The target is a cupin domain-containing protein from Colwelliaceae: MSAIRLAPGASIADHIRYEEEVVFVHQGTLIMTVDGQQVELTKGDNFSTPINAVRSFSNHGEQDAMAYITRRTNSPKKPSFI
The starting antibody Fv, each chain numbered sequentially from its own first residue: VH: EVQLVESGGGLVQPGGSLRLSCAASEFTVGFYRMSWVRQAPGKGLEWVSVIRPNGNTIYADSVKGRFTISRDNSKNTLYLQMNSLRAEDTGVYYCARELHTSFRYWGQGTLVTVSS VL: DIQMTQSPSSLSASVGDRVTITCQASQDIEDFLNWYQQKPGKAPKLLIFDTDPPRTGVPSRFSASGSGTDFTFTISSLQPEDIATYYCHQGWITPPTFGQGTRLEIK

Predicted structure:
Amino acid sequence: MSAIRLAPGASIADHIRYEEEVVFVHQGTLIMTVDGQQVELTKGDNFSTPINAVRSFSNHGEQDAMAYITRRTNSPKKPSFI
Amino acid sequence: EVQLVESGGGLVQPGGSLRLSCAASEFTVGFYRMSWVRQAPGKGLEWVSVIRPNGNTIYADSVKGRFTISRDNSKNTLYLQMNSLRAEDTGVYYCARELHTSFRYWGQGTLVTVSS
Amino acid sequence: DIQMTQSPSSLSASVGDRVTITCQASQDIEDFLNWYQQKPGKAPKLLIFDTDPPRTGVPSRFSASGSGTDFTFTISSLQPEDIATYYCHQGWITPPTFGQGTRLEIK
Repeated sequence: MSAIRLAPGASIADHIRYEEEVVFVHQGTLIMTVDGQQVELTKGDNFSTPINAVRSFSNHGEQDAMAYITRRTNSPKKPSFI
Repeated sequence: EVQLVESGGGLVQPGGSLRLSCAASEFTVGFYRMSWVRQAPGKGLEWVSVIRPNGNTIYADSVKGRFTISRDNSKNTLYLQMNSLRAEDTGVYYCARELHTSFRYWGQGTLVTVSS
Repeated sequence: DIQMTQSPSSLSASVGDRVTITCQASQDIEDFLNWYQQKPGKAPKLLIFDTDPPRTGVPSRFSASGSGTDFTFTISSLQPEDIATYYCHQGWITPPTFGQGTRLEIK
């Protein structure tokens, strides 16, 4: 399990993962773009991203966006960045 | 082999402007994430700005509103327009081509000195 | 911004010594941690990206490990040509940030 904390205006660039990921937001508003579609996640929301989807994360709000990410492996493959 | 050559550095007074160029060879600048990274004399490295293949640009807070990254694909050249320069902008400016989350290829750097 | 803290800031060691430099991120960056070598008057050179085995053309004595917030860079047997400043760098979350550097000298 890993965690992300995006300050206002911070982002993670488009990349592809080779494991299913579940994102759970516990603070702020996290914008995910998944295969070109934007999904807004707020406190208590979770979202599962499929294998091979192109995803990115951003925070357009005024407070930190904080989430946990889980994967079905302890040895995830390196993502491919686009 | 991939090469990046910076130019346009020099001495400028505070509040002045300068435009840096980075000529690229062996690849097309518009196909890669291209960044400027600077280093004050005797100090560490500081990322300045990136332009992505889709044209999206991002800036460090310290330069936001004063610096503009751009490219000209017909000249295969990356630019950094620096306005309202401050003494703390003094340093060597490198252009870099990104690989994954890293800076794989670097130019030799061009020195910018902001001094009255 | 994610603060990257290297230790030590400077280091003197003898040829043949094992050298270890650490880098700590102020928050989880997974394994997206990169290492650069910079010799005086030269641009930085990427040695290791995403905490992976050294790049082709990088001597096998250089290695890195870690994930999350704590990372280690190791030179297994220091050579005279390894005199440089070493930087860690995260490129996972904008803005990309560097450690303050570790200056390595030969005794």
Every structure, and every change in binding described here, is a computational model's prediction; none of it was observed in an experiment.

Two VL edits come together first: F32→H in CDR-L1 and T94→E in CDR-L3. How does this mutant compare with the starting design, which is the first running best?

Result: It ranks far lower, so the starting design stays. Before the edits, VL F32 packs against target P79 and F81, while VL T94 hydrogen-bonds target S11 through both its side chain and its backbone. The model gives no dependable placement for the mutant, so its new contacts are unknown. Glutamate may be too large and too charged for threonine's place, but the pair cannot show which edit matters.

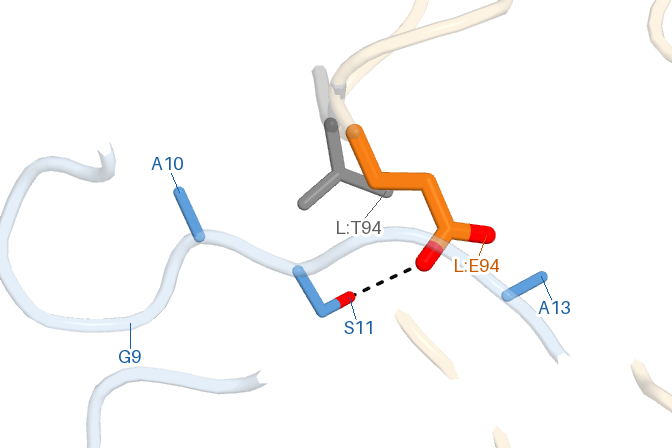
VL T94→E, with the old side chain in gray, the new one in orange and target G9, A10, S11 and A13 in blue. In every panel, a dashed line is a polar contact in that particular model; the discussion ignores those that don't recur across predictions.

Next comes a single edit in CDR-H1, VH R33→W. What does a broad aromatic side chain do here?

Result: The mutant ranks far lower, and R33 stays. The arginine side chain hydrogen-bonds the backbone of target I82, near the target's C-terminal end. The tryptophan's position is not reliably predicted. A plausible reason is that tryptophan is bulky and lacks arginine's charge.

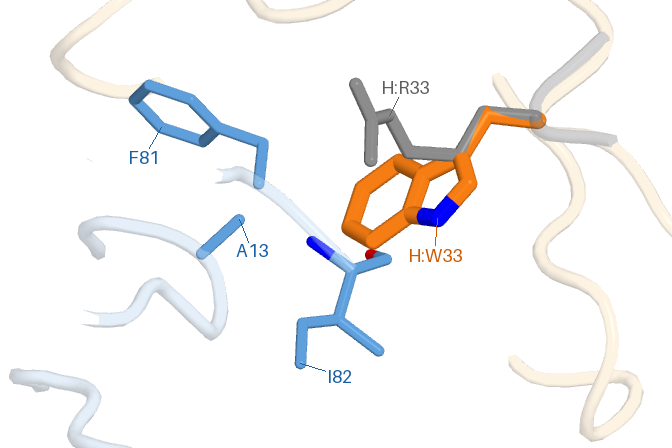
VH R33→W, laid onto the earlier design's pose, near target A13, F81 and I82.

Now two CDR-L1 edits, VL D28→Y and VL E30→Q, are made together. Does the running best change?

Result: No, this mutant ranks far lower. In the running best, VL E30 forms salt bridges with target R17 and R71 and also packs against and hydrogen-bonds S2; VL D28 only grazes S2 and A3. The mutant's pose is uncertain. Glutamine has no negative charge to offer the two arginines, which may be costly, though D28→Y could contribute too.

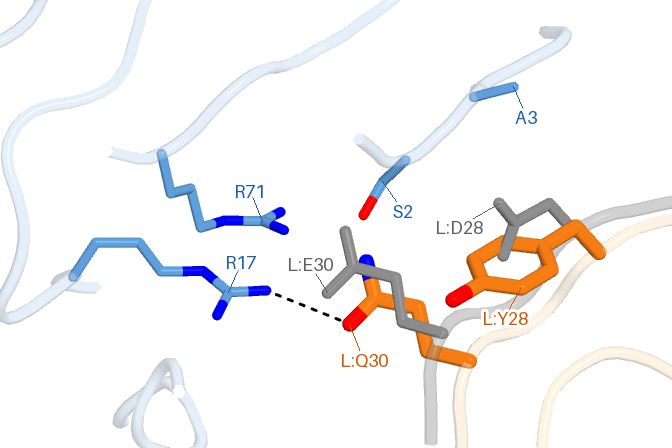
VL E30→Q and VL D28→Y near target S2, A3, R17 and R71.

The positions from the opening pair return with different residues: VL F32→I and VL T94→D. Where does this mutant land?

Result: It ranks lower, and neither edit is kept. Again F32's packing on target P79 and F81 and T94's hydrogen bonds to S11 are at stake, and again the model cannot settle the new arrangement. Isoleucine is greasy but not aromatic, and aspartate brings a charge; either change could be responsible.

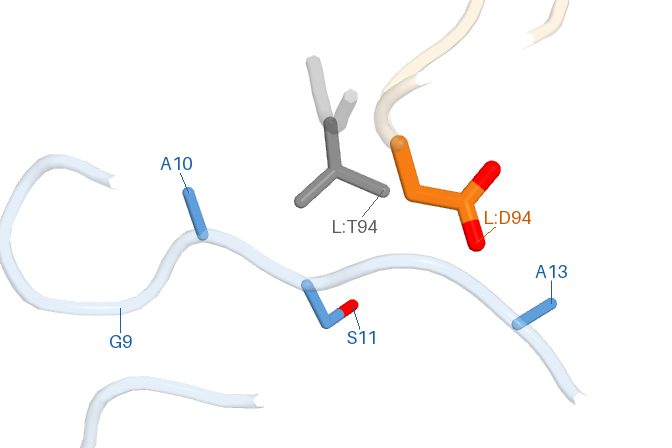
VL T94→D near target G9, A10, S11 and A13.

VL D31→E, in CDR-L1, keeps the negative charge and lengthens the side chain. Is that enough to move the ranking?

Result: The mutant ranks about level with the running best, which is retained with D31. The salt bridge from D31 to target K78 disappears, and E31 merely brushes P79. Two other contacts go as well: VL E30's hydrogen bond to S2 and the one from VL D50's backbone to K78. In return, VH H100 now packs on target F81. That gain may offset the losses.

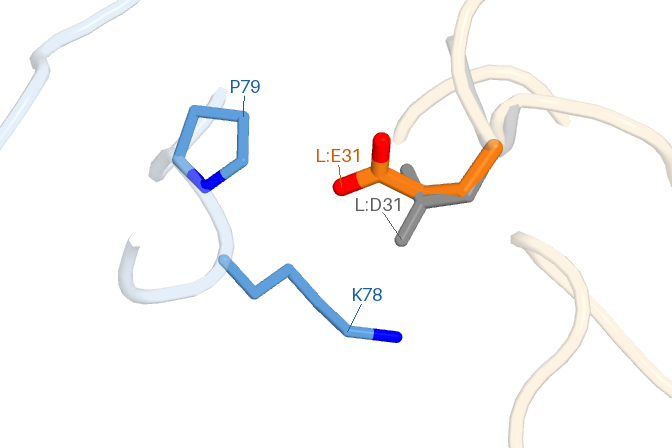
VL D31→E near target K78 and P79.

Back in CDR-H1, the edit is VH R33→K. Can another positively charged side chain stand in for arginine?

Result: Not according to the prediction: the mutant ranks lower, and R33 remains. The contact at risk is the arginine's hydrogen bond to the backbone of target I82, and lysine's placement is unclear. Since the charge is kept, charge alone probably does not account for arginine's value.

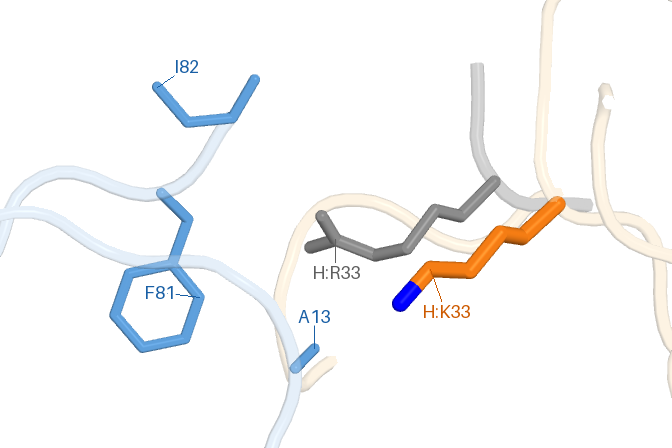
VH R33→K near target A13, F81 and I82.

Two VL edits arrive together, D31→Q in CDR-L1 and T94→E in CDR-L3. What happens?

Result: This mutant ranks lower and is set aside. D31 has its salt bridge with target K78, and T94 its hydrogen bonds with S11; no trustworthy pose shows what replaces them. Glutamine removes the charge that could pair with lysine, but T94→E is an equally possible cause.

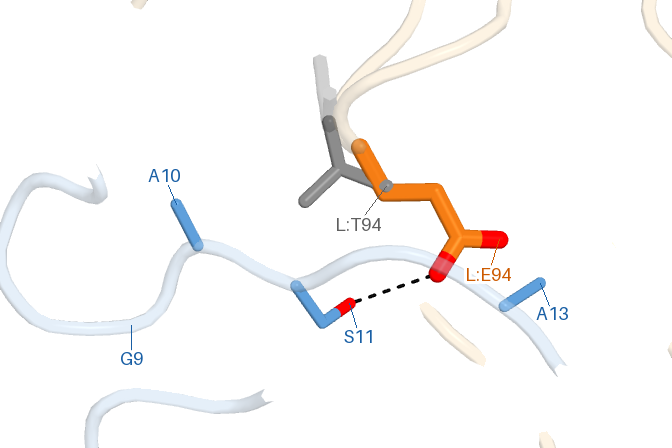
VL T94→E near target G9, A10, S11 and A13.

VL F32→N, in CDR-L1, is made alone. How does a small polar side chain fare?

Result: The mutant ranks lower, so F32 stays. Because nothing else changes, this drop belongs to position 32. Phenylalanine packs on target P79 and F81, whereas the asparagine cannot be placed with assurance. It probably offers too little nonpolar surface to replace the ring.

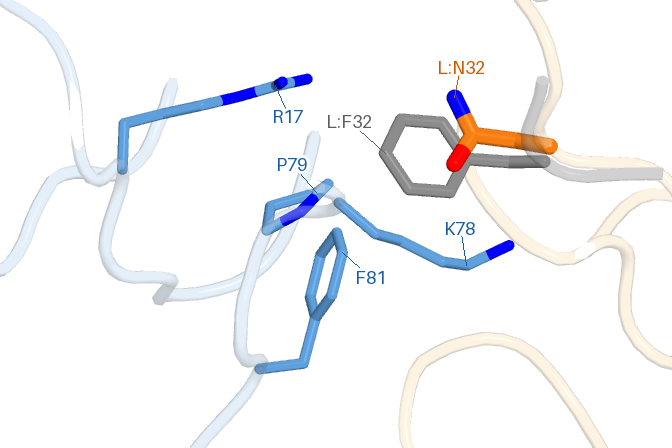
VL F32→N near target R17, K78, P79 and F81.

The next single edit is VH H100→D, in CDR-H3. Does swapping histidine for a shorter, acidic residue help or hurt?

Result: The mutant ranks higher and becomes the running best, carrying D100 forward. H100 only skims target P79 and F81; the D100 side chain hydrogen-bonds the backbone of F81 and packs against that residue. Elsewhere, VL W92 gains packing on target I4. The new polar contact likely helps.

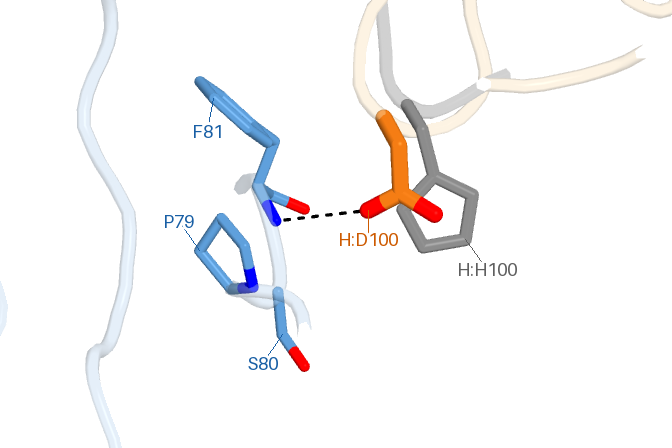
VH H100→D near target P79, S80 and F81.

VH N54→F in CDR-H2 is now paired with VL T94→G in CDR-L3. Does the combination improve on the running best?

Result: It ranks far lower. VH N54 has no lasting contact to lose, while T94 holds target S11 through side-chain and backbone hydrogen bonds. The mutant's pose is unresolved. Glycine has no side chain with which to make T94's bonds, a likely handicap, although an exposed phenylalanine might also do harm.

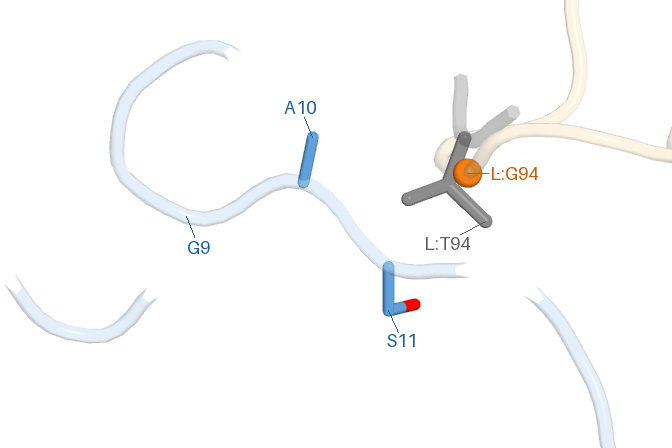
VL T94→G near target G9, A10 and S11.

Two acidic VL residues are replaced at once: E30→Q in CDR-L1 and D52→W in CDR-L2. What is the effect?

Result: The mutant ranks far lower, and both acids remain. E30 loses its salt bridges with target R17 and R71, leaving Q30 just touching S2 and R17. D52 loses its salt bridge with K78, and W52 finds no stable partner. Losing negative charge opposite a basic patch probably hurts, but the two losses cannot be weighed separately.

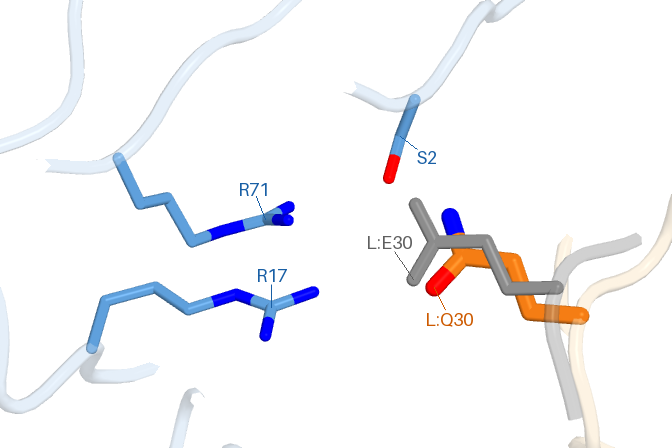
VL E30→Q near target S2, R17 and R71.

CDR-H2 takes two neighboring edits, VH R52→Y and VH P53→I. How does the mutant rank?

Result: It ranks higher and becomes the running best, with both edits carried forward. There is a trade: R52 gives up a hydrogen bond to target S11 and packing on A13, and Y52 makes only glancing contact with both. I53, however, packs on target I82, where P53 had no stable contact. This nonpolar pairing may pay for the loss, but the edits are not tested apart.

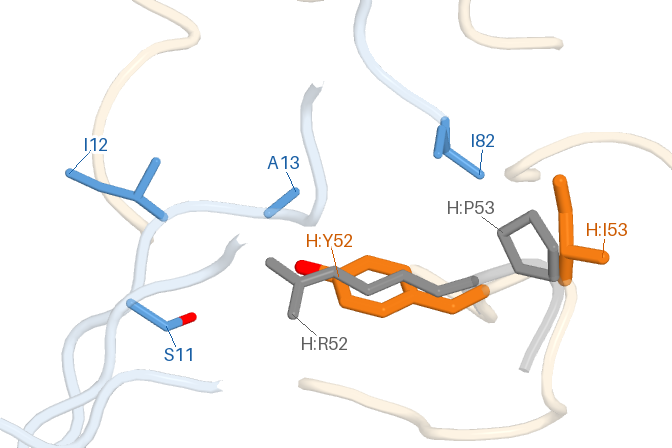
VH R52→Y and VH P53→I near target S11, I12, A13 and I82.

One edit in each chain's third CDR follows: VH D100→T and VL T94→Y. Does the running best hold?

Result: It holds, as the mutant ranks far lower. T100 loses the hydrogen bond to the backbone of target F81 and scarcely meets that residue. Y94 keeps the backbone-to-backbone bond with S11 and packs on A13, but its side chain no longer hydrogen-bonds S11. The lost polar contacts are a likely cause, with the blame shared between two sites.

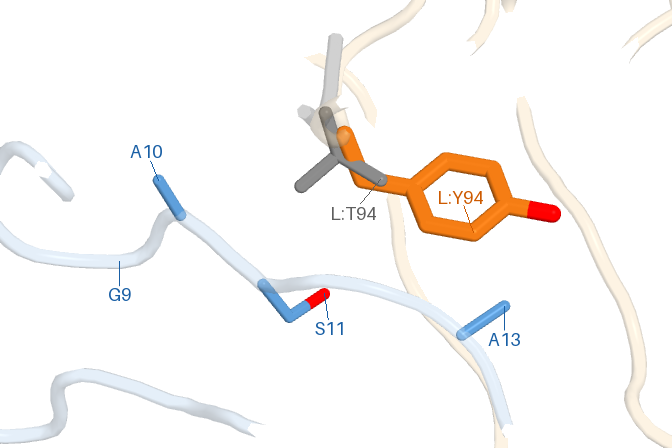
VL T94→Y near target G9, A10, S11 and A13.

Three CDR-2 edits come as a set: VH N54→R, VL P54→L and VL R55→F. Where does this mutant rank?

Result: It ranks higher, becoming the running best with all three edits. R54 forms a salt bridge with target D14, a natural match of opposite charges that may help. L54 and F55 in VL make no lasting target contact, just like the residues they replace. VH Y52 now packs on A13, and the VL D28 side chain hydrogen-bonds the backbone of A3. The share due to each edit is unknown.

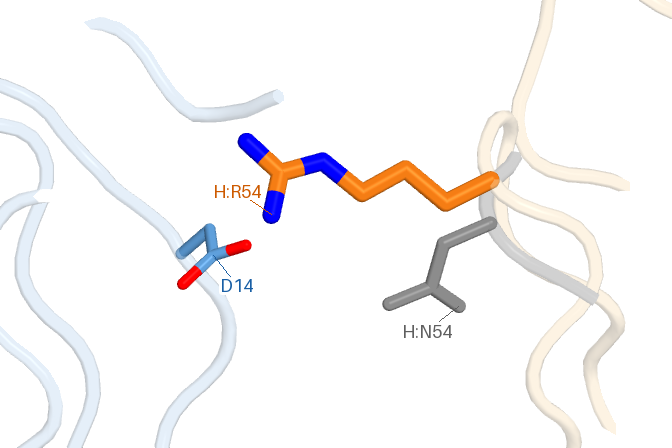
VH N54→R near target D14.

VH N56→K in CDR-H2 is joined by VL F32→H in CDR-L1. Does this pair displace the running best?

Result: It does: the mutant ranks higher, and both edits are kept. H32 still packs on target P79 and F81, perhaps because histidine is also aromatic. K56, like N56, has no stable target contact. The listed contacts therefore do not explain the gain.

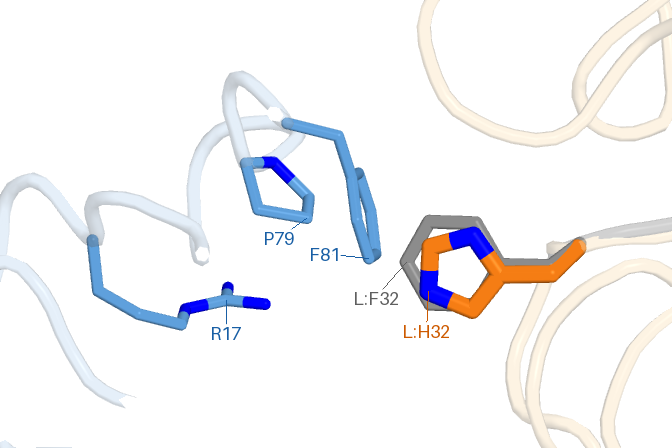
VL F32→H near target R17, P79 and F81.

The last mutant is the overall best, predicted to rank far higher than the starting design. Its sequence is: VH: EVQLVESGGGLVQPGGSLRLSCAASEFTVGFYRMSWVRQAPGKGLEWVSVIYIRGKTIYADSVKGRFTISRDNSKNTLYLQMNSLRAEDTGVYYCARELDTSFRYWGQGTLVTVSS VL: DIQMTQSPSSLSASVGDRVTITCQASQDIEDHLNWYQQKPGKAPKLLIFDTDPLFTGVPSRFSASGSGTDFTFTISSLQPEDIATYYCHQGWITPPTFGQGTRLEIK

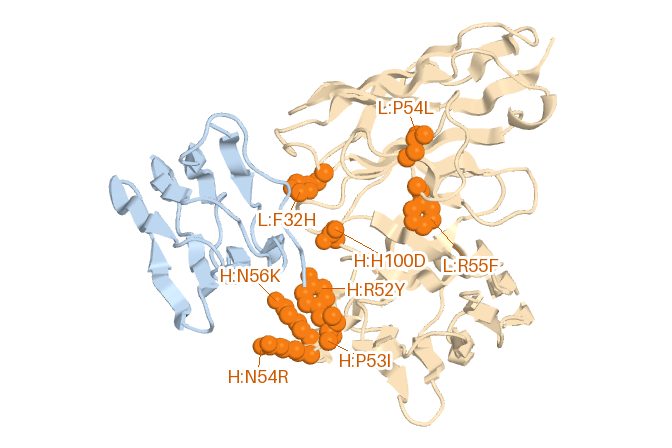
The whole final complex, with the target in pale blue, the binder in pale orange and the side chains that differ from the start as orange spheres.

What do the predictions favor in a binder for this target? At VL 94, they favor threonine, whose side chain and backbone both hydrogen-bond target S11. Glutamate, aspartate, glycine and tyrosine all appear in lower-ranking mutants, though always beside another edit. At VH 33, arginine is preferred on firmer evidence, since tryptophan and lysine each fail to match it alone.

The basic residues R17, R71 and K78 favor acidic partners in VL. Keeping E30 looks wise, although both E30→Q mutants carry a second edit. D31 is more forgiving: glutamate there ranks about level even without the modelled salt bridge to K78.

Near target P79 and F81, VL 32 seems to want an aromatic side chain. Asparagine alone ranks lower, while histidine keeps the packing in the final design. Histidine also appears in the far lower-ranking first mutant, alongside T94→E, so its own effect is unsettled. At VH 100, aspartate is favored over histidine by a clean single edit, and it reaches the backbone of F81.

CDR-H2 has room for change, with Y52, I53, R54 and K56 all in the final design, but none is tested alone. The contacts that I53 and R54 make on arrival are also absent from the final predicted interface, so they are weaker guides. Above all, the predictions advise against giving up T94's hydrogen bonds, R33 or the acidic charge at E30 for bulk or novelty.